# Nanobody edits against a Nitrosococcus CheW-like protein

The target is a CheW-like domain-containing protein from Nitrosococcus.

Target sequence: MSPDSIAMTSLRRLIGYQVQHQGIPCQIVEVLEEGPVLVLQEIACNRVIQPDQFGKARRWVPQILEIRVRGSSGQLTPGFLDLGVVQFLLP

Starting nanobody, numbered sequentially along the chain: QVQLVESGGGLVQAGGSLRLSCAASESISSIVVMGWFRQAPGPEREFVATIYWSNGRTYYRNSVKGRFTISRDNAKNTVYLQMNNMKPEDTAVYYCAALILWDSGTGDDYFYWGQGTQVTVSS

Here is the predicted structure of the unmutated complex.
């Protein structure tokens, strides 16, 4: 019988890992079972600063990104592979 | 079926170098990522280095960056780990590991481990 494939419990171990997505530092903050999908939050400076209602105060607003682990054919997606976290899924 | 065959382990003095090799068997369809893990007594296996086959990107455990280099030979389905400036803390059994796509139509991916090779760094 074939060895194990990627399991939800393994993917949930990635929560908290810092990754690069298209050169932007992010943290994996959640794993959605449907898909599965990794939810990433940007964590570095150089983010868009949103003005307040008076245009003076600036707040960093983290971007939330969703990265599908598998595509429609069940293949691992390039977006997931580019995160470079497969090594952390091995038992 | 698929076998990962490691070689190159042994005894080395601190500051010295070793090169590990790991070849995947000829019956492999498609490699997704290959790399190296190590296990010293006590804790679980720890990640050392990986190389992704599609784009050639490499990733390293922080404690080995600048000292270890992972590389590949696509034609031979082989990965190498060049270990320089070795330290006693590098002493461990080193395992080759791979994620291999067996059936591209279904997206089934399989994790494989080698048998391990002992690396010992003496002071």
């Amino acid at each position: 019988m074939s060895p194990d494939s990627i399991a939800m419990t393994s993917l949930r171990r990635l929560i908290g890992y810092q990754v690069q997505h298209q050169g932007i530092p992010c943290q994996i903050v959640e794993v959605l079972e449907e898909g599965p999908v990794l939810v990433l939050q940007e964590i570095a400076c150089n983010r868009v600063i949103q003005p307040d209602q008076f245009g003076k105060a600036r707040r960093w607003v983290p971007q939330i990104l969703e990265i599908r682990v598998r595509g429609s054919s069940g293949q691992l997606t390039p977006g997931f592979l580019d995160l470079g976290v497969v090594q952390f899924l091995l038992p | 079926q698929v076998q990962l065959v490691e070689s190159g382990g042994g005894l080395v003095q601190a500051g010295g170098s070793l090169r590990l090799s790991c070849a995947a068997s000829e019956s492999i369809s498609s490699i997704v990522v290959m790399g190296w893990f190590r296990q010293a007594p006590g804790p679980e296996r720890e990640f050392v280095a990986t190389i992704y086959w599609s784009n050639g990107r490499t990733y390293y455990r922080n404690s080995v960056k600048g000292r270890f280099t992972i590389s590949r030979d696509n034609a031979k389905n082989t990965v190498y780990l060049q270990m320089n400036n070795m330290k006693p803390e590098d002493t461990a059994v080193y395992y080759c590991a791979a994620l291999i796509l067996w059936d591209s139509g279904t997206g089934d991916d399989y994790f494989y481990w080698g048998q391990g090779t002992q690396v010992t760094v003496s002071s």

Every structure and binding outcome here is a computed prediction, and none has been measured.

## S54R

Predicted engagement of the target by the S54R variant intensifies greatly. In the binder's CDR2, S54 makes no steady contact, whereas R54 lies against target P78 and L81 and forms a salt bridge with D82. Arginine probably suits this helical patch because it pairs a long aliphatic stem with a positive tip. This design becomes the current lead.

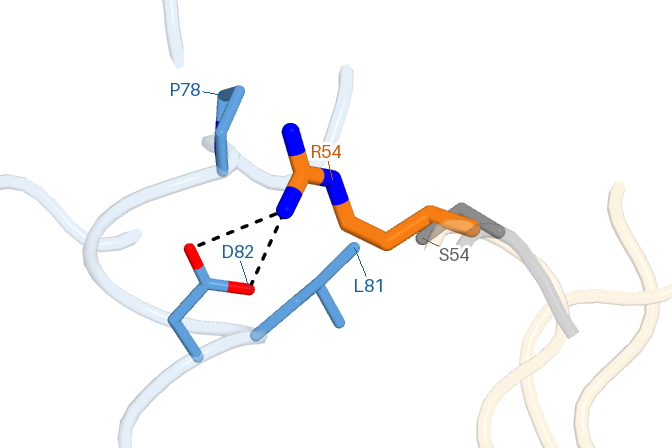
S54R beside target P78, L81 and D82, with the old side chain gray, the new one orange and target residues blue. Dashes in these pictures mark polar contacts in a single prediction; only those that persist from model to model count as bonds in the text.

## T50Y and T106L

Binding after T50Y and T106L is predicted to be much weaker. In the current lead, CDR2 residue T50 touches and hydrogen-bonds to target Q87, while CDR3 residue T106 only grazes target S73 and G74. The variant has no reliable pose. Tyrosine may be too bulky beside Q87, but neither edit is tested alone, and both are dropped.

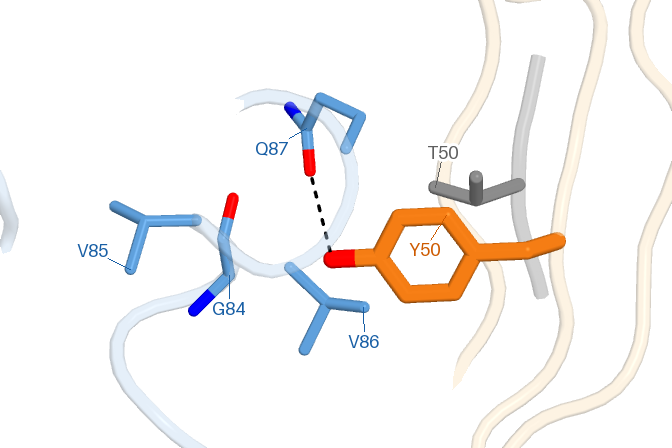
T50Y with target G84, V85, V86 and Q87.

## L99M and G107P

For L99M and G107P, both in CDR3, the model gives severely impaired binding. M99 keeps leucine's contact with target V86 and adds I6 and L76. Proline, however, loses the backbone hydrogen bond from G107 to target R70 and only brushes S73 and G74. Binder T50, R54 and Y110 also lose contacts. Proline's rigidity may distort the loop, though methionine could share the blame. Neither edit is kept.

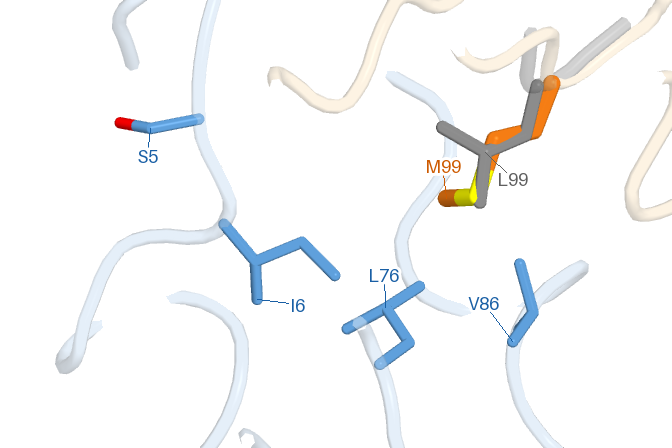
L99M with target S5, I6, L76 and V86.

## D108E and D109V

With D108E and D109V in CDR3, predicted binding suffers. Position 108 has no steady contact either way. Binder D109, despite lying near the like-charged target D4, forms a salt bridge with R70, hydrogen-bonds to S5 and touches L76. Valine exchanges all of this for contact with I6, and binder T50 and R54 lose contacts too. The missing polar links are the likeliest cause, and the current lead stands.

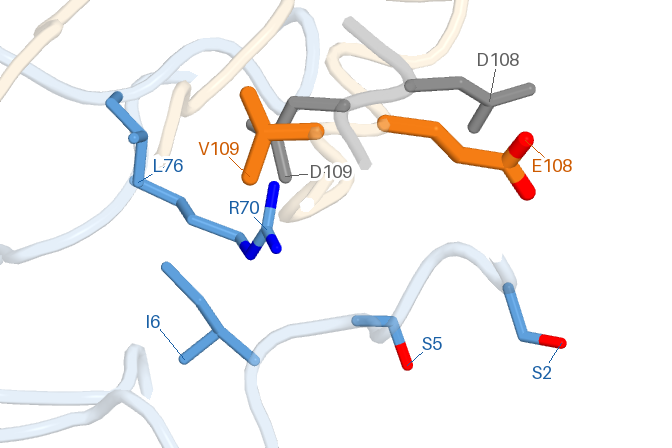
D109V and D108E with target S2, S5, I6, R70 and L76.

## W102R and Y110E

Modelled engagement by the variant carrying W102R and Y110E intensifies. In CDR3, neither tryptophan nor arginine at 102 holds a steady target contact. Y110 rests against target S2 and P3, while E110 merely skims S5. These contacts do not explain the gain, and neither edit can be credited separately. Both join S54R in the current lead.

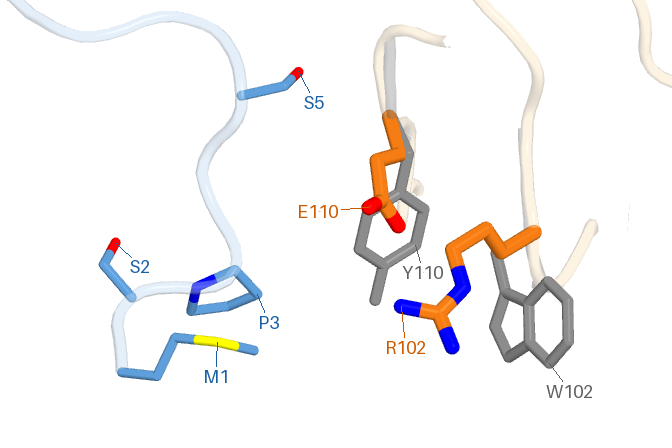
Y110E and W102R with target M1, S2, P3 and S5.

## Y52F

Binding after Y52F is expected to be far weaker. In CDR2, Y52 lies against target G84 and V86 and hydrogen-bonds to Q87 and the backbone of V85 and V86. Phenylalanine keeps the ring but lacks the hydroxyl, and the design has no dependable pose. That hydroxyl therefore appears central to holding this stretch of the target, and Y52 stays.

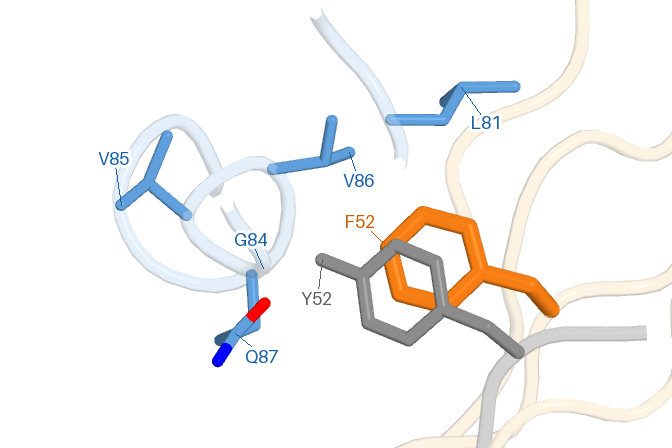
Y52F with target L81, G84, V85, V86 and Q87.

## G105S

The prediction for G105S is essentially unaltered binding. This CDR3 glycine has no steady target contact, and serine makes only a glancing one with target S73. The position seems peripheral enough to accept a small polar side chain without benefit. The edit is not carried forward.

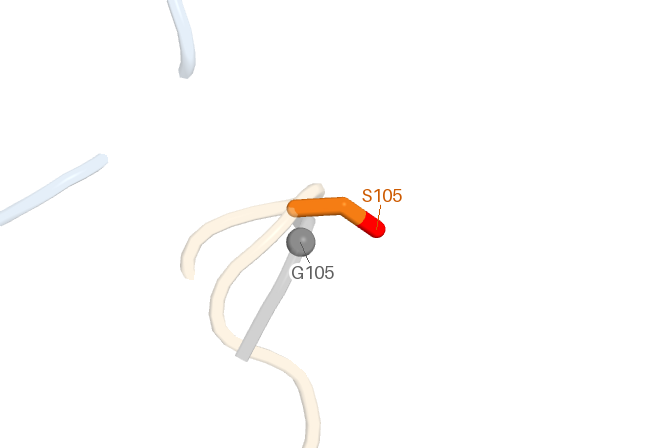
G105S, with no target residue close enough to be drawn.

## L99D and F111Y

Under L99D and F111Y, computed binding suffers heavily. In the current lead's CDR3, L99 contacts target V86, and F111 nestles among target S5, I6, V86, L89, L90 and P91. No reliable pose emerges for the variant. Both edits bring polar groups to a largely hydrophobic surface, which is plausibly costly, but this design cannot separate their effects. Both are discarded.

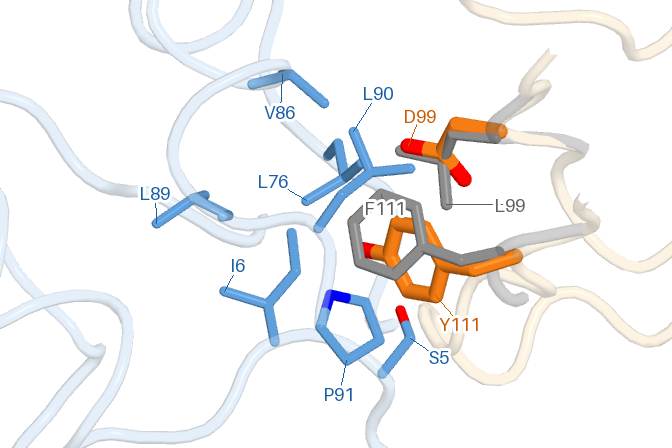
F111Y and L99D laid onto the earlier design's pose, with target S5, I6, L76, V86, L89, L90 and P91.

## R54D and F111S

Predicted engagement by the R54D and F111S variant wanes sharply, and its placement on the target is uncertain. Aspartate at CDR2 position 54 would replace the salt bridge to target D82 with a like charge. Serine at CDR3 position 111 would remove the ring that contacts target I6, V86, L89 and L90. Either could account for the loss, and neither is retained.

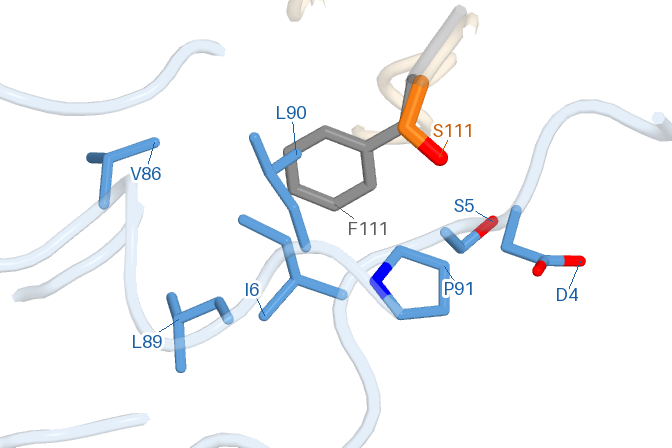
F111S with target D4, S5, I6, V86, L89, L90 and P91.

## Y59S

Binding after Y59S is modelled as much weaker. The CDR2 tyrosine rests on target G84, and the serine design yields no trustworthy pose. Because glycine has no side chain, a broad ring can lie close against its backbone, a fit that serine is probably too small to reproduce. Y59 remains.

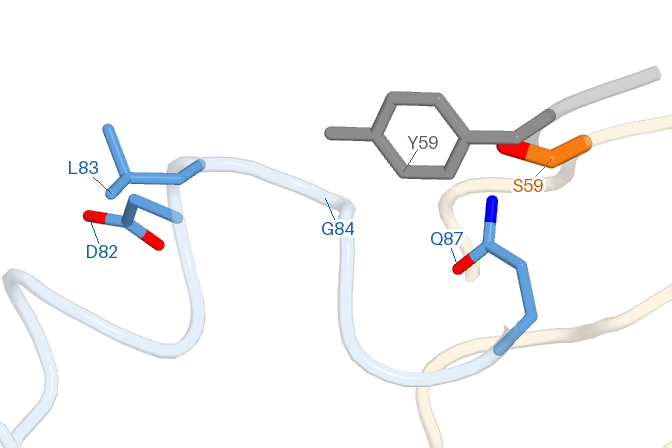
Y59S with target D82, L83, G84 and Q87.

## F111Y

For F111Y alone, the model gives strongly impaired binding. Of the CDR3 phenylalanine's contacts with target S5, I6, V86, L89, L90 and P91, tyrosine keeps only L90. Binder T50 also loses its hydrogen bond to target Q87, R54 leaves L81, and L99 leaves V86. The site seems to fit phenylalanine closely, with little tolerance for an added hydroxyl. The current lead is unchanged.

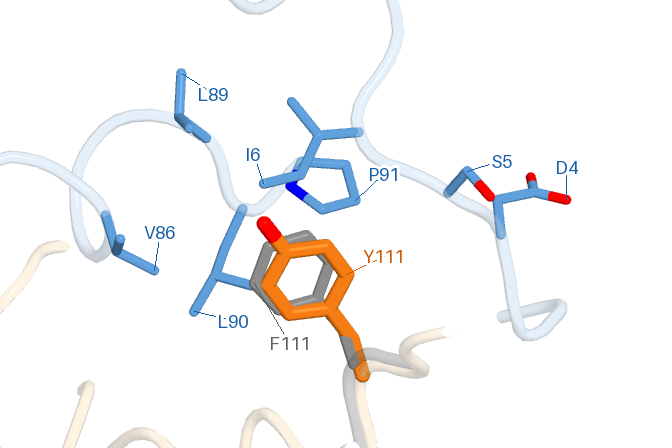
F111Y with target D4, S5, I6, V86, L89, L90 and P91.

## N55H and G107A

With N55H and G107A, predicted binding suffers badly. In CDR2, N55 hydrogen-bonds to target D82, which histidine scarcely reaches. In CDR3, alanine loses the backbone hydrogen bond that G107 makes to target R70. Binder R54 also slips from target P78 and L81, and D109 loses its backbone bond to S5. As with proline, the loop may need glycine's flexibility, although neither replacement at 107 is tested alone. Both edits are set aside.

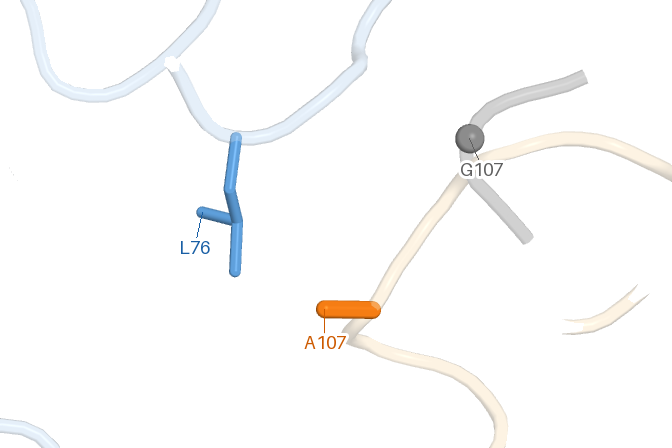
G107A with target L76, the old binder laid onto the new pose.

## Y59H

Computed engagement by the Y59H variant wanes markedly. Histidine offers a ring in place of the CDR2 tyrosine that covers target G84, yet the design has no credible pose. Together with the serine result, this suggests that the site needs tyrosine's larger, less polar face or the reach of its hydroxyl. Tyrosine is kept.

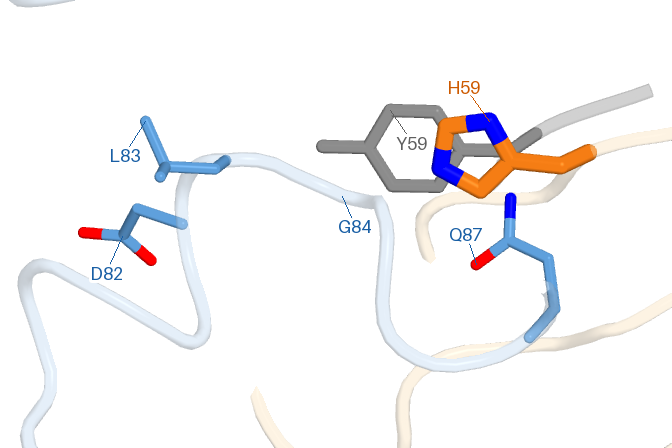
Y59H with target D82, L83, G84 and Q87.

## V33F

Binding after V33F is predicted to be far weaker. In CDR1, valine touches target V86, and phenylalanine extends this to Q87 and L90. Meanwhile, binder T50 loses its hydrogen bond to target Q87, R54 comes away from L81, and L99 from V86. The larger ring apparently gains its contacts by crowding the surrounding interface. V33 stays.

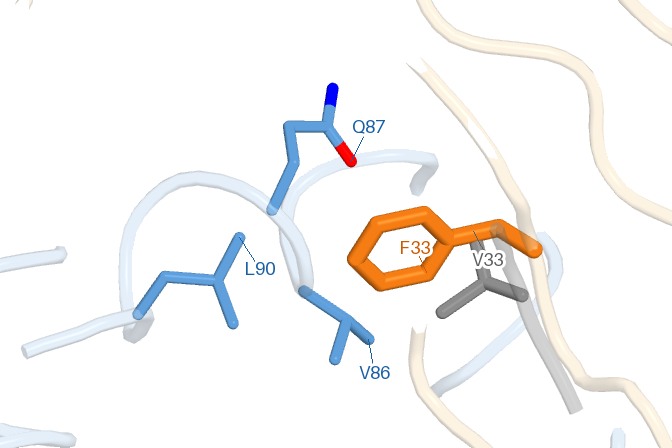
V33F with target V86, Q87 and L90.

## D109G

The model output for D109G is impaired binding. Glycine in this CDR3 position keeps the backbone hydrogen bond to target S5 but loses the other S5 bond, the R70 salt bridge and the L76 contact. Binder D108 takes over the salt bridge, while G107 loses its bond to R70 and R54 its contact with L81. A neighboring acid thus seems an incomplete substitute for D109, which is retained.

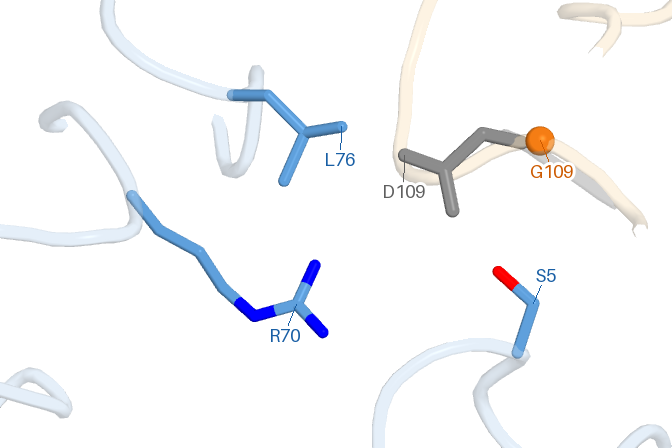
D109G with target S5, R70 and L76.

## V32K and L99Q

Under V32K and L99Q, expected binding suffers greatly. In the current lead, V32 in CDR1 meets target L81, and L99 in CDR3 meets target V86. The edits put a charged and a polar side chain at these hydrophobic contacts, and no convincing pose results. The chemical mismatch is a plausible cause, though its division between the two sites is unknown. Neither edit is adopted.

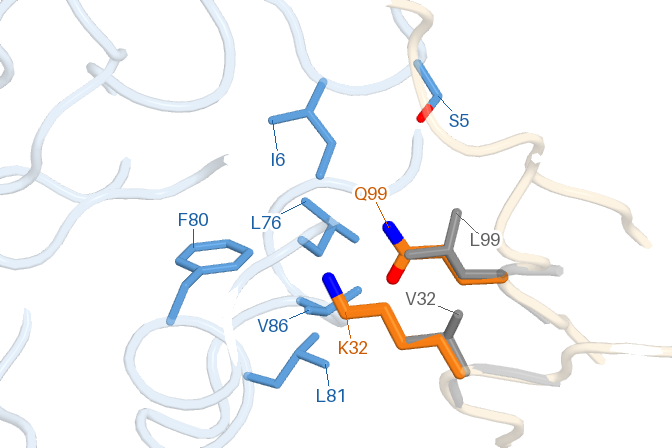
L99Q and V32K laid onto the earlier design's pose, with target S5, I6, L76, F80, L81 and V86.

## Y52M

Modelled engagement by the Y52M variant wanes steeply. Methionine in this CDR2 position touches only target L81, giving up tyrosine's contacts with G84 and V86 and its hydrogen bonds to V85, V86 and Q87. Binder T50, R54 and L99 lose contacts as well. As with phenylalanine, hydrophobic bulk seems unable to replace tyrosine's hydrogen bonding. The current lead stands.

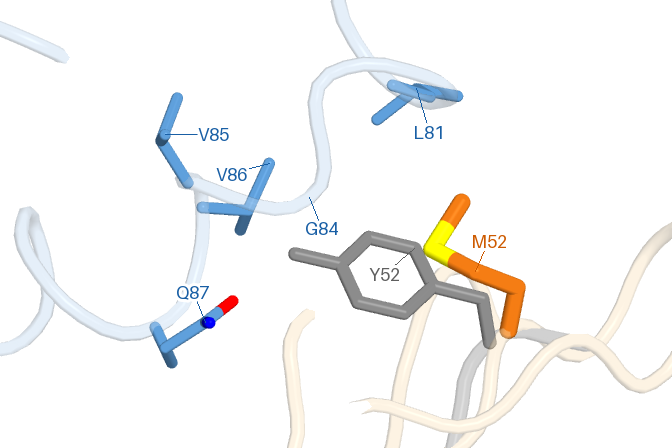
Y52M with target L81, G84, V85, V86 and Q87.

## R54S and L99Y

Binding after R54S and L99Y is computed to be much weaker. Restoring serine in CDR2 removes the contacts with target P78, L81 and D82, while Y99 in CDR3 touches target L76 instead of V86. Binder Y52 gains contact with L81 and R57 bonds to the D82 backbone, but V33, T50 and N55 lose their links to V86, Q87 and D82, respectively. Undoing S54R probably contributes, and tyrosine's share is unresolved. Both edits are dropped.

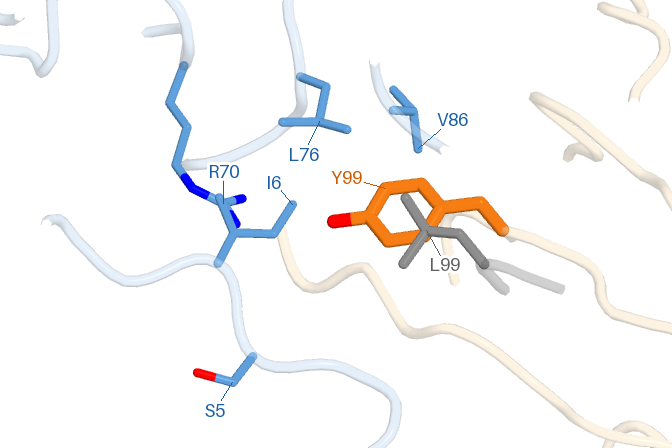
L99Y with target S5, I6, R70, L76 and V86.

## The final design and the target's preferences

The best design overall carries S54R, W102R and Y110E. It has a confidently modelled interface and is predicted to bind far better than the starting nanobody.

Final sequence: QVQLVESGGGLVQAGGSLRLSCAASESISSIVVMGWFRQAPGPEREFVATIYWRNGRTYYRNSVKGRFTISRDNAKNTVYLQMNNMKPEDTAVYYCAALILRDSGTGDDEFYWGQGTQVTVSS

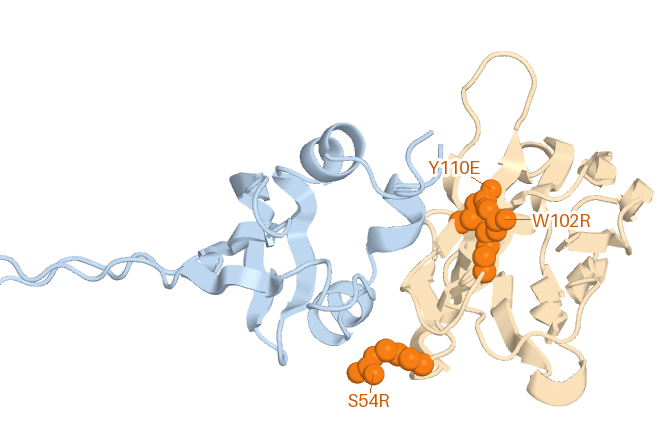
The final complex, with the target pale blue, the binder pale orange and side chains that differ from the start as orange spheres.

The predictions favor a binder that grips the target's helical residues from P78 to L89 with closely fitted side chains. In CDR2, they favor arginine at 54 against target P78, L81 and D82, tyrosine at 52 for hydrogen bonds to V85, V86 and Q87, and tyrosine at 59 over G84. Binder T50 and N55 add hydrogen bonds to target Q87 and D82, though neither is edited alone.

On the hydrophobic surface, the models favor phenylalanine at binder position 111, among target I6, V86, L89 and L90, and a compact valine at 33. Binder V32 and L99 supply aliphatic contacts with target L81 and V86, while the unedited framework residues F37, F47 and W113 cover Q87 and L90. Toward target S5 and R70, aspartate is preferred at 109, probably with glycine at 107. R102 and E110 are favored as a pair, for reasons the contacts leave open.

The predictions argue against removing the hydroxyl at 52, adding one at 111, shrinking the side chain at 59, enlarging it at 33, or losing the acid at 109. Paired edits also caution against polar groups at 32 and 99. Extra contacts at one position are a poor guide when they come at the expense of the surrounding interface.